The target is a DUF669 domain-containing protein from Bacillota, possibly one domain of the full protein.

Target sequence: MTAQSNFETFGKAEEVYSFDQPILAEEREYTLLEAGSYPFVITNVEKKFYEPKEGSKLPSCPQAQITLEVDGGDQGKTKLIHNLFYTKSTIWKVTELFMAVGLAKKGENYNPDPEQLLGKSAMCELSQQGYVKNDGNNGTRNEIKKCFANPNAQTNGYGAF

The starting design is a 63-residue minibinder: QLNFSFDENATPEEKEEAFKKFKKMYKSQPGLTADDLEAIFYTLMQLFPDYSFNRIIELLDED

Here is the predicted structure of the unmutated complex.
Amino acid sequence: MTAQSNFETFGKAEEVYSFDQPILAEEREYTLLEAGSYPFVITNVEKKFYEPKEGSKLPSCPQAQITLEVDGGDQGKTKLIHNLFYTKSTIWKVTELFMAVGLAKKGENYNPDPEQLLGKSAMCELSQQGYVKNDGNNGTRNEIKKCFANPNAQTNGYGAF
Amino acid sequence: QLNFSFDENATPEEKEEAFKKFKKMYKSQPGLTADDLEAIFYTLMQLFPDYSFNRIIELLDED
Repeated sequence: MTAQSNFETFGKAEEVYSFDQPILAEEREYTLLEAGSYPFVITNVEKKFYEPKEGSKLPSCPQAQITLEVDGGDQGKTKLIHNLFYTKSTIWKVTELFMAVGLAKKGENYNPDPEQLLGKSAMCELSQQGYVKNDGNNGTRNEIKKCFANPNAQTNGYGAF
Repeated sequence: QLNFSFDENATPEEKEEAFKKFKKMYKSQPGLTADDLEAIFYTLMQLFPDYSFNRIIELLDED
């Protein structure tokens, strides 16, 4: 190779480990989106029926399982599941999403059919939530805190972002 | 309202233990109205700012 010295200055060489050397035990961690606000597009809507376990305070109710494709910019894209529960105590989160995508307006009746959400866009606020895995170790995942209207979506609202 | 502070730097295990304490009290309360439940959900969203609404519902429904 006529450019071997250039290779040494430009790129990372593969590393070879020996059985005789100590190796730092590292666990590979998956990249999560930083906590913050991101644009999303709804890429799937599945109508379901929520059947809570016996003793739940929530009744059985219509449920919509919404897939958000969240654009983290340089961090990449991710898909998150956002469930909507159609009961009196939970409808405020359904209304939040419908208002975020421009299908509902304060003080007015709206059509609650979740199929209208497919292809809509808005902003979501994400957190990173720590949890205890089944093996007792700690893990981290993104959680959807809220959805809100894109402040730059000022005209007609057809897929505006 | 709830008069204790929650440590923002608590480990995930500590947060889950605190949530389990709320869950035990919640499950013991008979006769909660829909308005009571909405207020409880809103309060839990404030006390556990890293938890989503979906996560709260999931945790409250676990055995």

All structures here are computed, and each verdict on binding is a prediction drawn from the modelled interface, not a measurement.

The binder has three helices. Tyr26, Gln29 and Leu32 gather around the target's Lys57, while helix 2 lies along target residues 88–92. The loop at 49–52 hydrogen-bonds to the target's strands at Ser127, Glu143 and Lys145. On helix 3, Phe53 rests against the target's Thr90, Trp92 and Lys93. Residues belong to the binder unless assigned to the target.

## Variant 1

With Asp50Thr, the design is expected to be a stronger binder. This loop position keeps its backbone hydrogen bond to the target's Ser127. Threonine also packs against that serine and hydrogen-bonds to the target's Gln129, which may explain the gain. The replacement is carried forward.

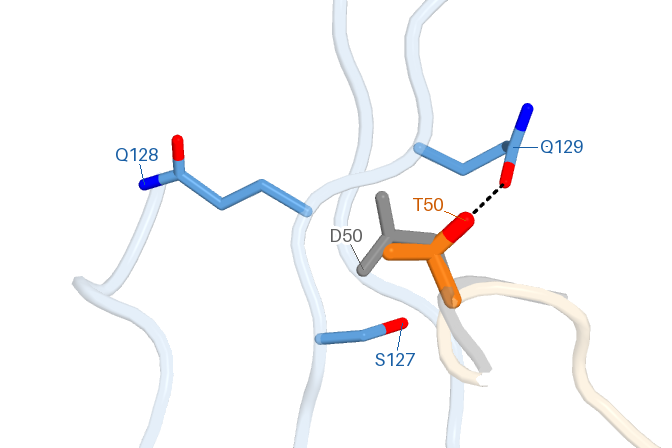
Asp50Thr beside target Ser127, Gln128 and Gln129, with the old side chain gray, the new one orange and target residues blue. Each close-up shows one of several predicted models, with close polar atoms joined by dashes; the text follows the consensus of the predictions, so the two can differ.

## Variant 2

Tyr26Met, in helix 1, gives an expected weaker binder than the best design so far. Tyrosine packs on the target's Lys57 and makes a backbone hydrogen bond to it, whereas methionine only grazes it. A flat ring probably supports the lysine's long side chain better.

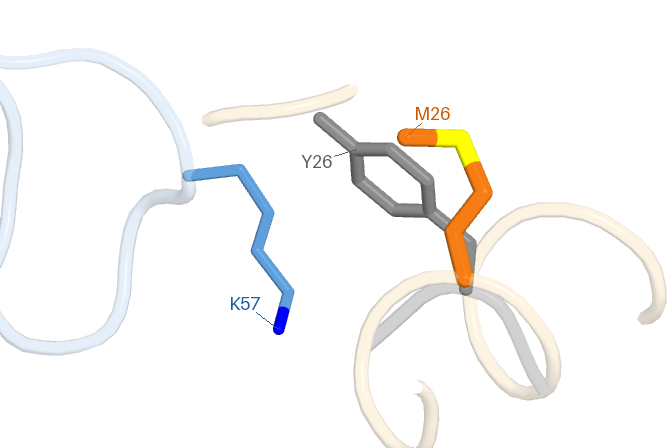
Tyr26Met beside target Lys57.

## Variant 3

Phe41Thr, Pro49Glu, Arg55Lys and Asp61Ser together are expected to make a much weaker binder. No reliable complex emerges, so the cause cannot be isolated. One candidate is the loss of the Phe41 ring, which had covered the target's Leu58, Ser89 and Thr90.

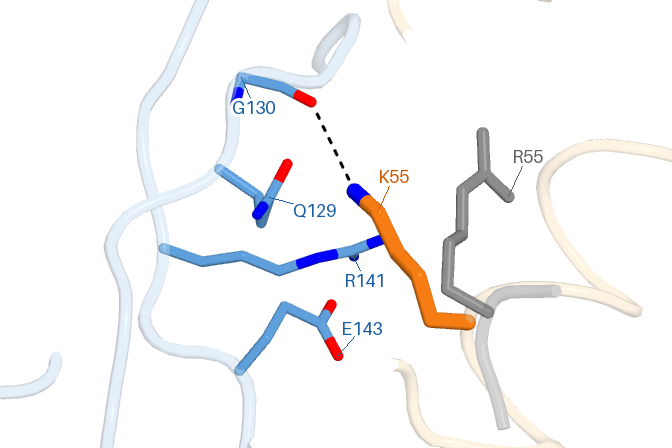
Arg55Lys with target Gln129, Gly130, Arg141 and Glu143.

## Variant 4

Combining Tyr51Phe with Phe53Tyr is expected to yield a weaker binder. Both rings keep their packing partners, but position 51 loses its backbone hydrogen bond to the target's Lys145, and Asp35 loses a salt bridge to the target's Lys88. Either replacement could be responsible.

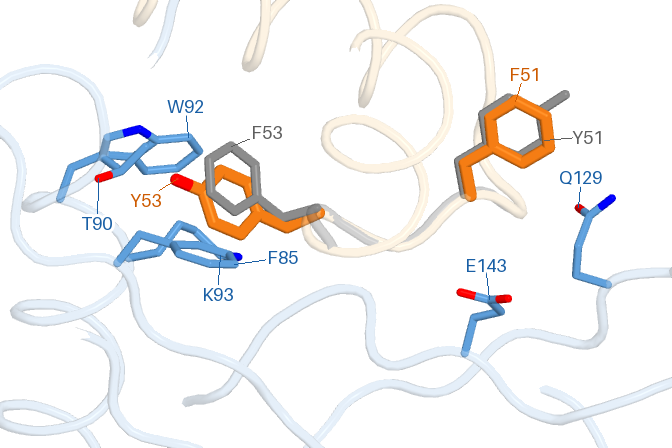
Tyr51Phe and Phe53Tyr with target Thr90, Trp92, Lys93 and Gln129.

## Variant 5

Lys27Tyr, Leu37Val, Thr50Asp and Asp63Asn produce an expected stronger binder. Tyr27 trades a backbone hydrogen bond to the target's Lys57 for packing along target Lys53, Gly55 and Ser56. Val37 retains only target Ser89, the restored Asp50 packs on target Gln129 without hydrogen-bonding to it, and Asn63 brushes target Lys53.

Pro12 and Glu16 also gain contacts with target residues 130–132. The broader footprint may account for the result, though no single replacement can be credited. All four are carried forward.

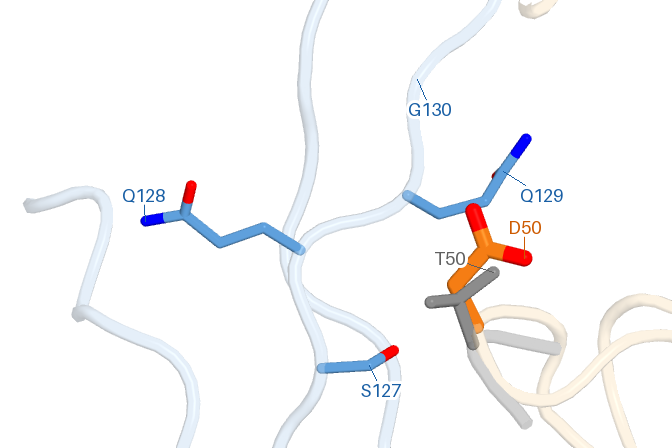
Thr50Asp beside target Ser127, Gln128, Gln129 and Gly130.

## Variant 6

Tyr26Met, now in the updated design, is expected to make a much weaker binder. Tyrosine's packing on the target's Lys57 disappears, methionine finds no steady partner, and Glu16 lets go of the target's Val132. Both backgrounds thus suggest a need for the ring.

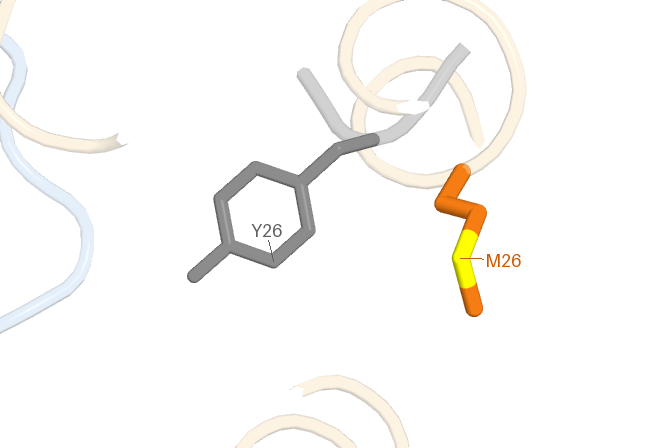
Tyr26Met, with the old binder laid onto the new pose and no target residue near enough to draw.

## Variant 7

The loop replacement Ser52Asn leads to an expected much weaker binder. Serine hydrogen-bonds to the target's Glu143, while asparagine bonds to the backbone of target Ile144 instead. Pro12 and Glu16 also lose their hold on target residues 130–132. The small hydroxyl appears better matched to the glutamate.

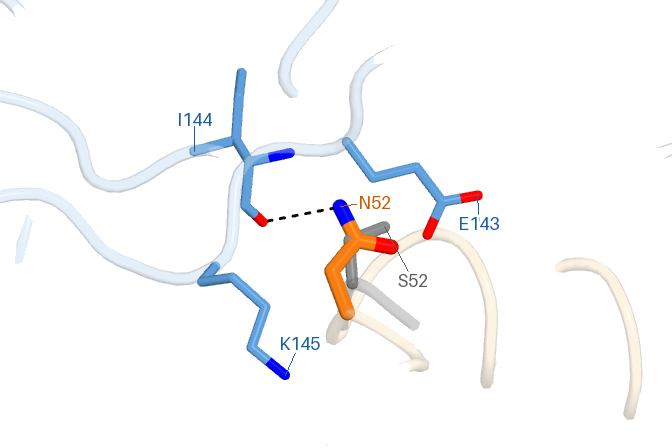
Ser52Asn with target Glu143, Ile144 and Lys145.

## Variant 8

For Glu16Leu, Asp50Leu, Asp61Glu and Glu62Met, the expectation is a much weaker binder. Leu16 gives up the hydrogen bond to the backbone of target Val132, and Leu50 no longer packs on target Gln129. The longer Glu61 moves its hydrogen bond from target Tyr50 to target Ser56, while Met62 keeps its backbone bond to target Lys53. The individual costs cannot be separated.

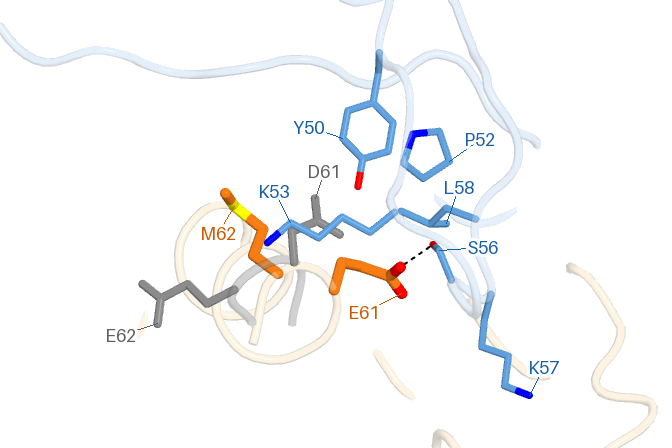
Asp61Glu and Glu62Met with target Tyr50, Lys53, Ser56 and Leu58.

## Variant 9

Phe41Ile is expected to leave the design a weaker binder. From helix 2, phenylalanine packs on the target's Leu58 and Thr90, whereas isoleucine makes only glancing contacts with target Ser89, Thr90 and Trp92. Hydrophobicity alone seems insufficient without the ring's shape and reach.

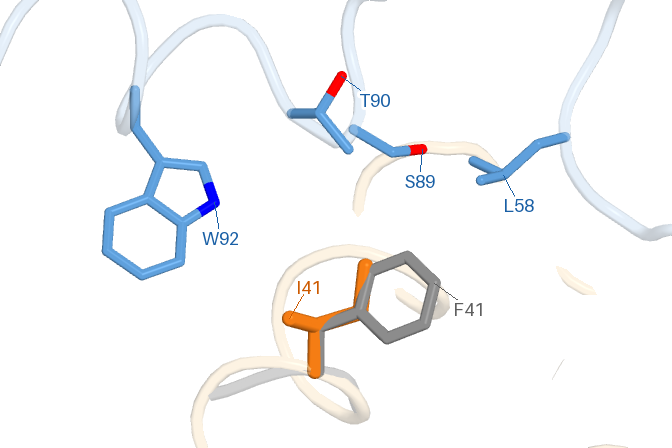
Phe41Ile with target Leu58, Ser89, Thr90 and Trp92.

## Variant 10

Asp35Asn, Val37Ile, Phe41Trp and Phe53Tyr together make an expected much weaker binder, whose placement on the target is uncertain. Three of these replacements enlarge side chains that had packed around target residues 89–93, so crowding is plausible but unproven.

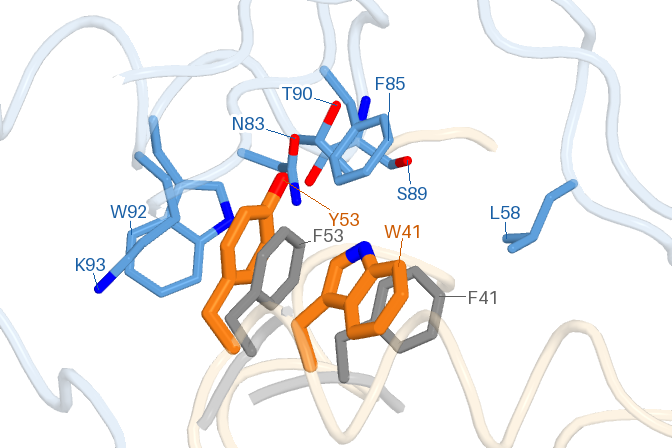
Phe41Trp and Phe53Tyr with target Leu58, Thr90, Trp92 and Lys93.

## Variant 11

With Glu38Arg and Phe53Lys, a much weaker binder is expected. No dependable pose is found. Both original residues pack on the target's Trp92, and their replacements could bring unfavorable positive charge near the target's Lys93.

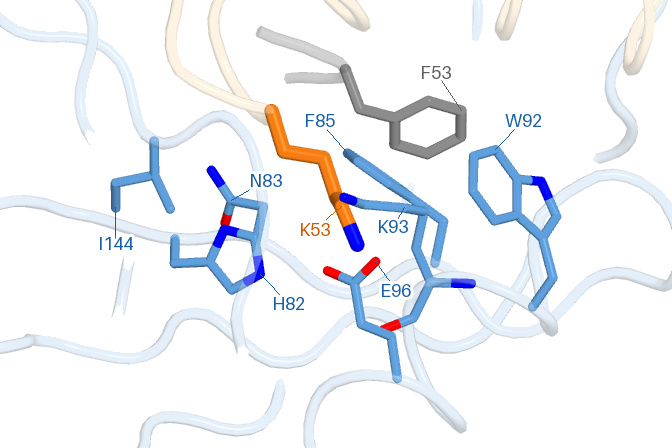
Phe53Lys, laid onto the earlier design's pose, with target Phe85, Trp92, Lys93 and Glu96.

## Variant 12

Tyr51Lys is expected to bind about as well as the best design so far, and is not kept. Packing on the target's Gln129 is lost, but the backbone hydrogen bond to target Lys145 survives. That bond may matter more than the ring, although Tyr26 also gains contacts that could offset losses.

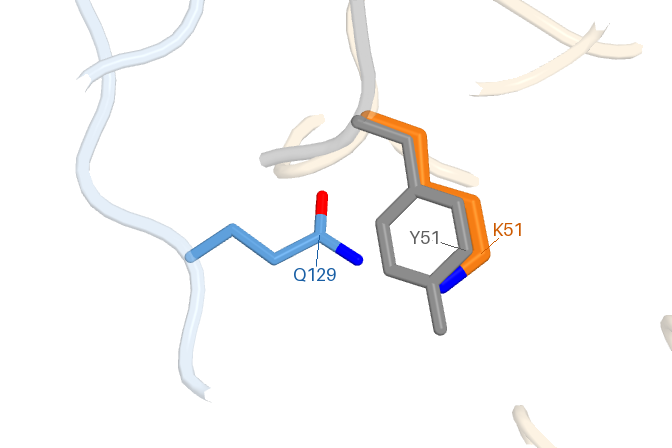
Tyr51Lys beside target Gln129.

## Variant 13

Val37Tyr, Ser52Asp, Phe53Tyr and Asp61Trp result in an expected much weaker binder. The model cannot place it reliably. Asp52 would put a negative charge where serine bonds to the target's Glu143, and bulky rings at 37 and 61 might also interfere.

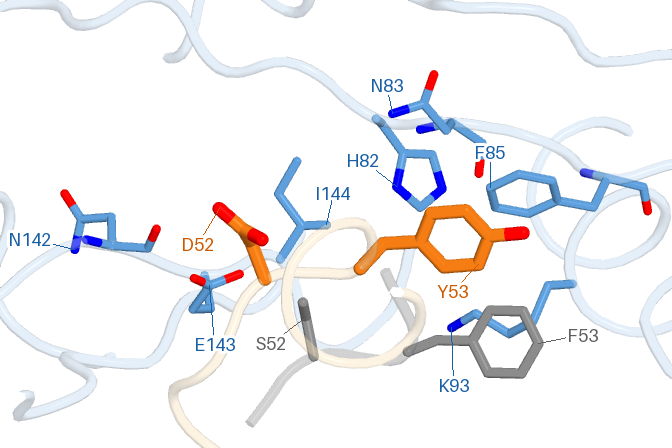
Ser52Asp and Phe53Tyr, laid onto the earlier design's pose, with target Phe85, Lys93, Glu143 and Ile144.

## Variant 14

Pairing Leu32Arg with Phe53Gln is expected to give a much weaker binder, without a trustworthy pose. Arginine replaces a leucine that packs on the target's positively charged Lys57, and glutamine removes the ring lying against target Trp92. Either could be costly.

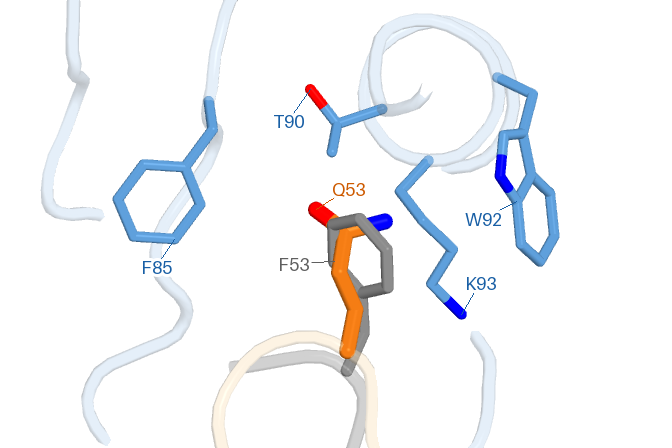
Phe53Gln with target Phe85, Thr90, Trp92 and Lys93.

## Variant 15

The design carrying Glu16Gln, Tyr27Ser, Val37Leu and Asp61Pro is expected to be a much weaker binder. Its pose is unresolved, leaving the cause open. Serine lacks the surface that Tyr27 lays against the target's loop, while proline cannot reproduce Asp61's hydrogen bond to target Tyr50 and may distort helix 3.

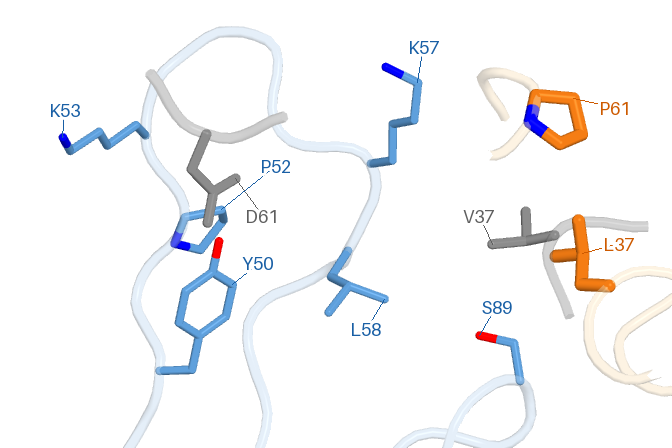
Val37Leu and Asp61Pro with target Tyr50, Lys53, Leu58 and Ser89.

## Variant 16

Asn54Asp with Arg55Lys leaves the expected binding essentially unchanged, and neither is kept. Asp54 preserves the hydrogen bond to the backbone of target Asn83, adds another to that residue and packs on target His82. Lys55 shifts from target Glu143 to target Gln129 but, like arginine, stays near the like charge of target Arg141. Gains and losses may cancel.

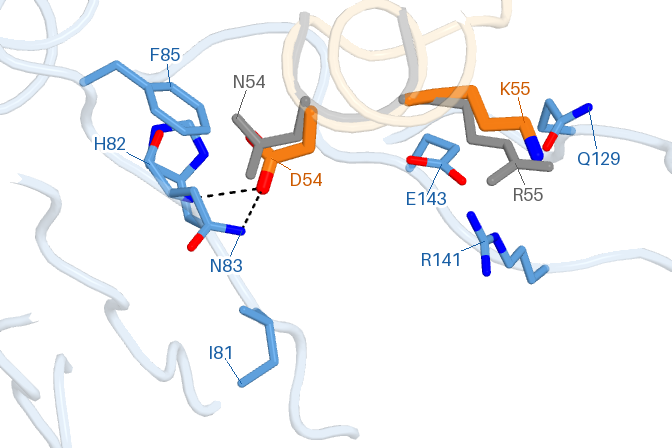
Asn54Asp and Arg55Lys with target His82, Asn83, Gln129, Arg141 and Glu143.

## Variant 17

Lys20Asp and Tyr42Lys are expected to make a stronger binder. Position 20 has no steady target contact before or after. Lys42 packs on the target's Trp92, which tyrosine only skimmed, and a lysine's long, cationic side chain can suit an indole ring. Tyr26 also gains hydrogen bonds to target Ser56 and Lys57. Their separate effects are unknown, and both replacements are carried forward.

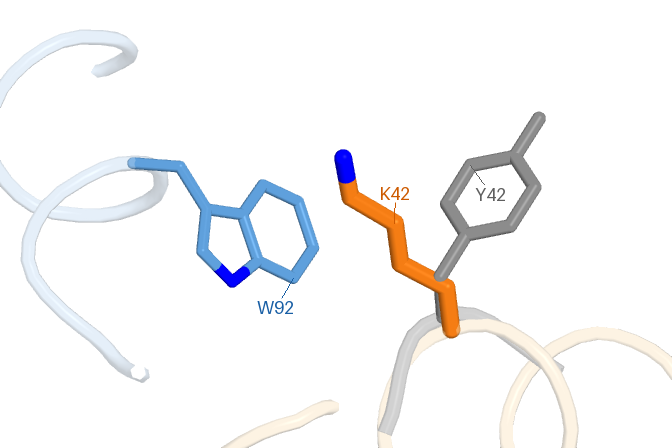
Tyr42Lys beside target Trp92.

## Variant 18

From Glu16Tyr and Ala34Asn comes an expected weaker binder. Asn34 keeps alanine's packing on the target's Lys88 and adds hydrogen bonds to target Ser89. Tyr16, however, loses both of glutamate's interactions with target Val132, and Pro12, Tyr26 and Tyr27 each shed a contact. These losses along helix 1 may outweigh the new bonds.

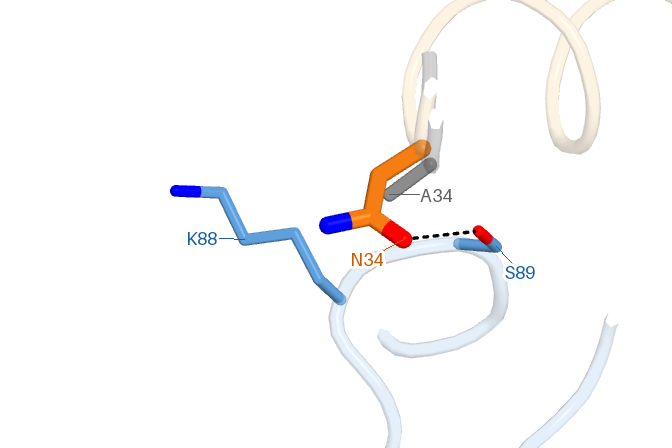
Ala34Asn beside target Lys88 and Ser89.

## The final design

The best design overall is variant 17: QLNFSFDENATPEEKEEAFDKFKKMYYSQPGLTADDVEAIFKTLMQLFPDYSFNRIIELLDEN

It differs from the start by Lys20Asp, Lys27Tyr, Leu37Val, Tyr42Lys and Asp63Asn. It is expected to be a much stronger binder, and its interface is modelled with confidence.

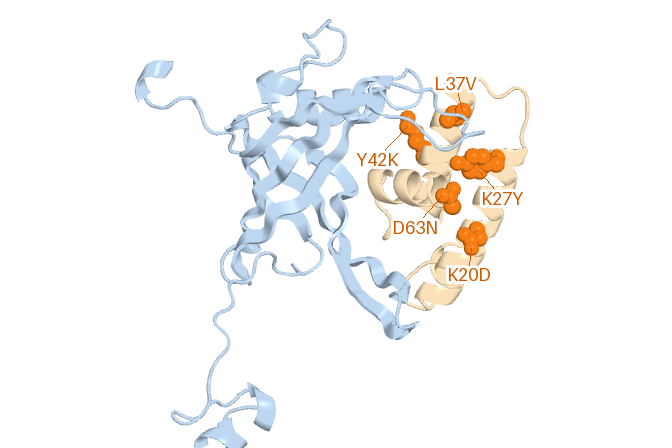
The final complex, with the target pale blue, the binder pale orange and side chains that differ from the start as orange spheres.

## What the target wants from a binder

The predictions favor aromatic rings against the target's 53–58 loop and neighboring helix. Single replacements support tyrosine at 26, beside target Lys57, and phenylalanine at 41, over target Leu58 and Thr90. Tyr27, Lys42 and Phe53 also look useful, the last two against target Trp92, but they were changed only alongside other residues.

Among polar contacts, the predictions favor a small hydroxyl at 52 for target Glu143 and, less certainly, Glu16 for the backbone of target Val132 and Asp61 for target Tyr50. Positions 50 and 51 bond through their backbones and allow more choice: threonine or aspartate at 50, and tyrosine or lysine at 51. Asp54 with Lys55 is also tolerated.

The clearest replacements to avoid are methionine at 26, isoleucine at 41 and asparagine at 52. Every variant that replaces Glu16, Phe53 or Asp61 is also predicted to bind more weakly, though always with other changes present.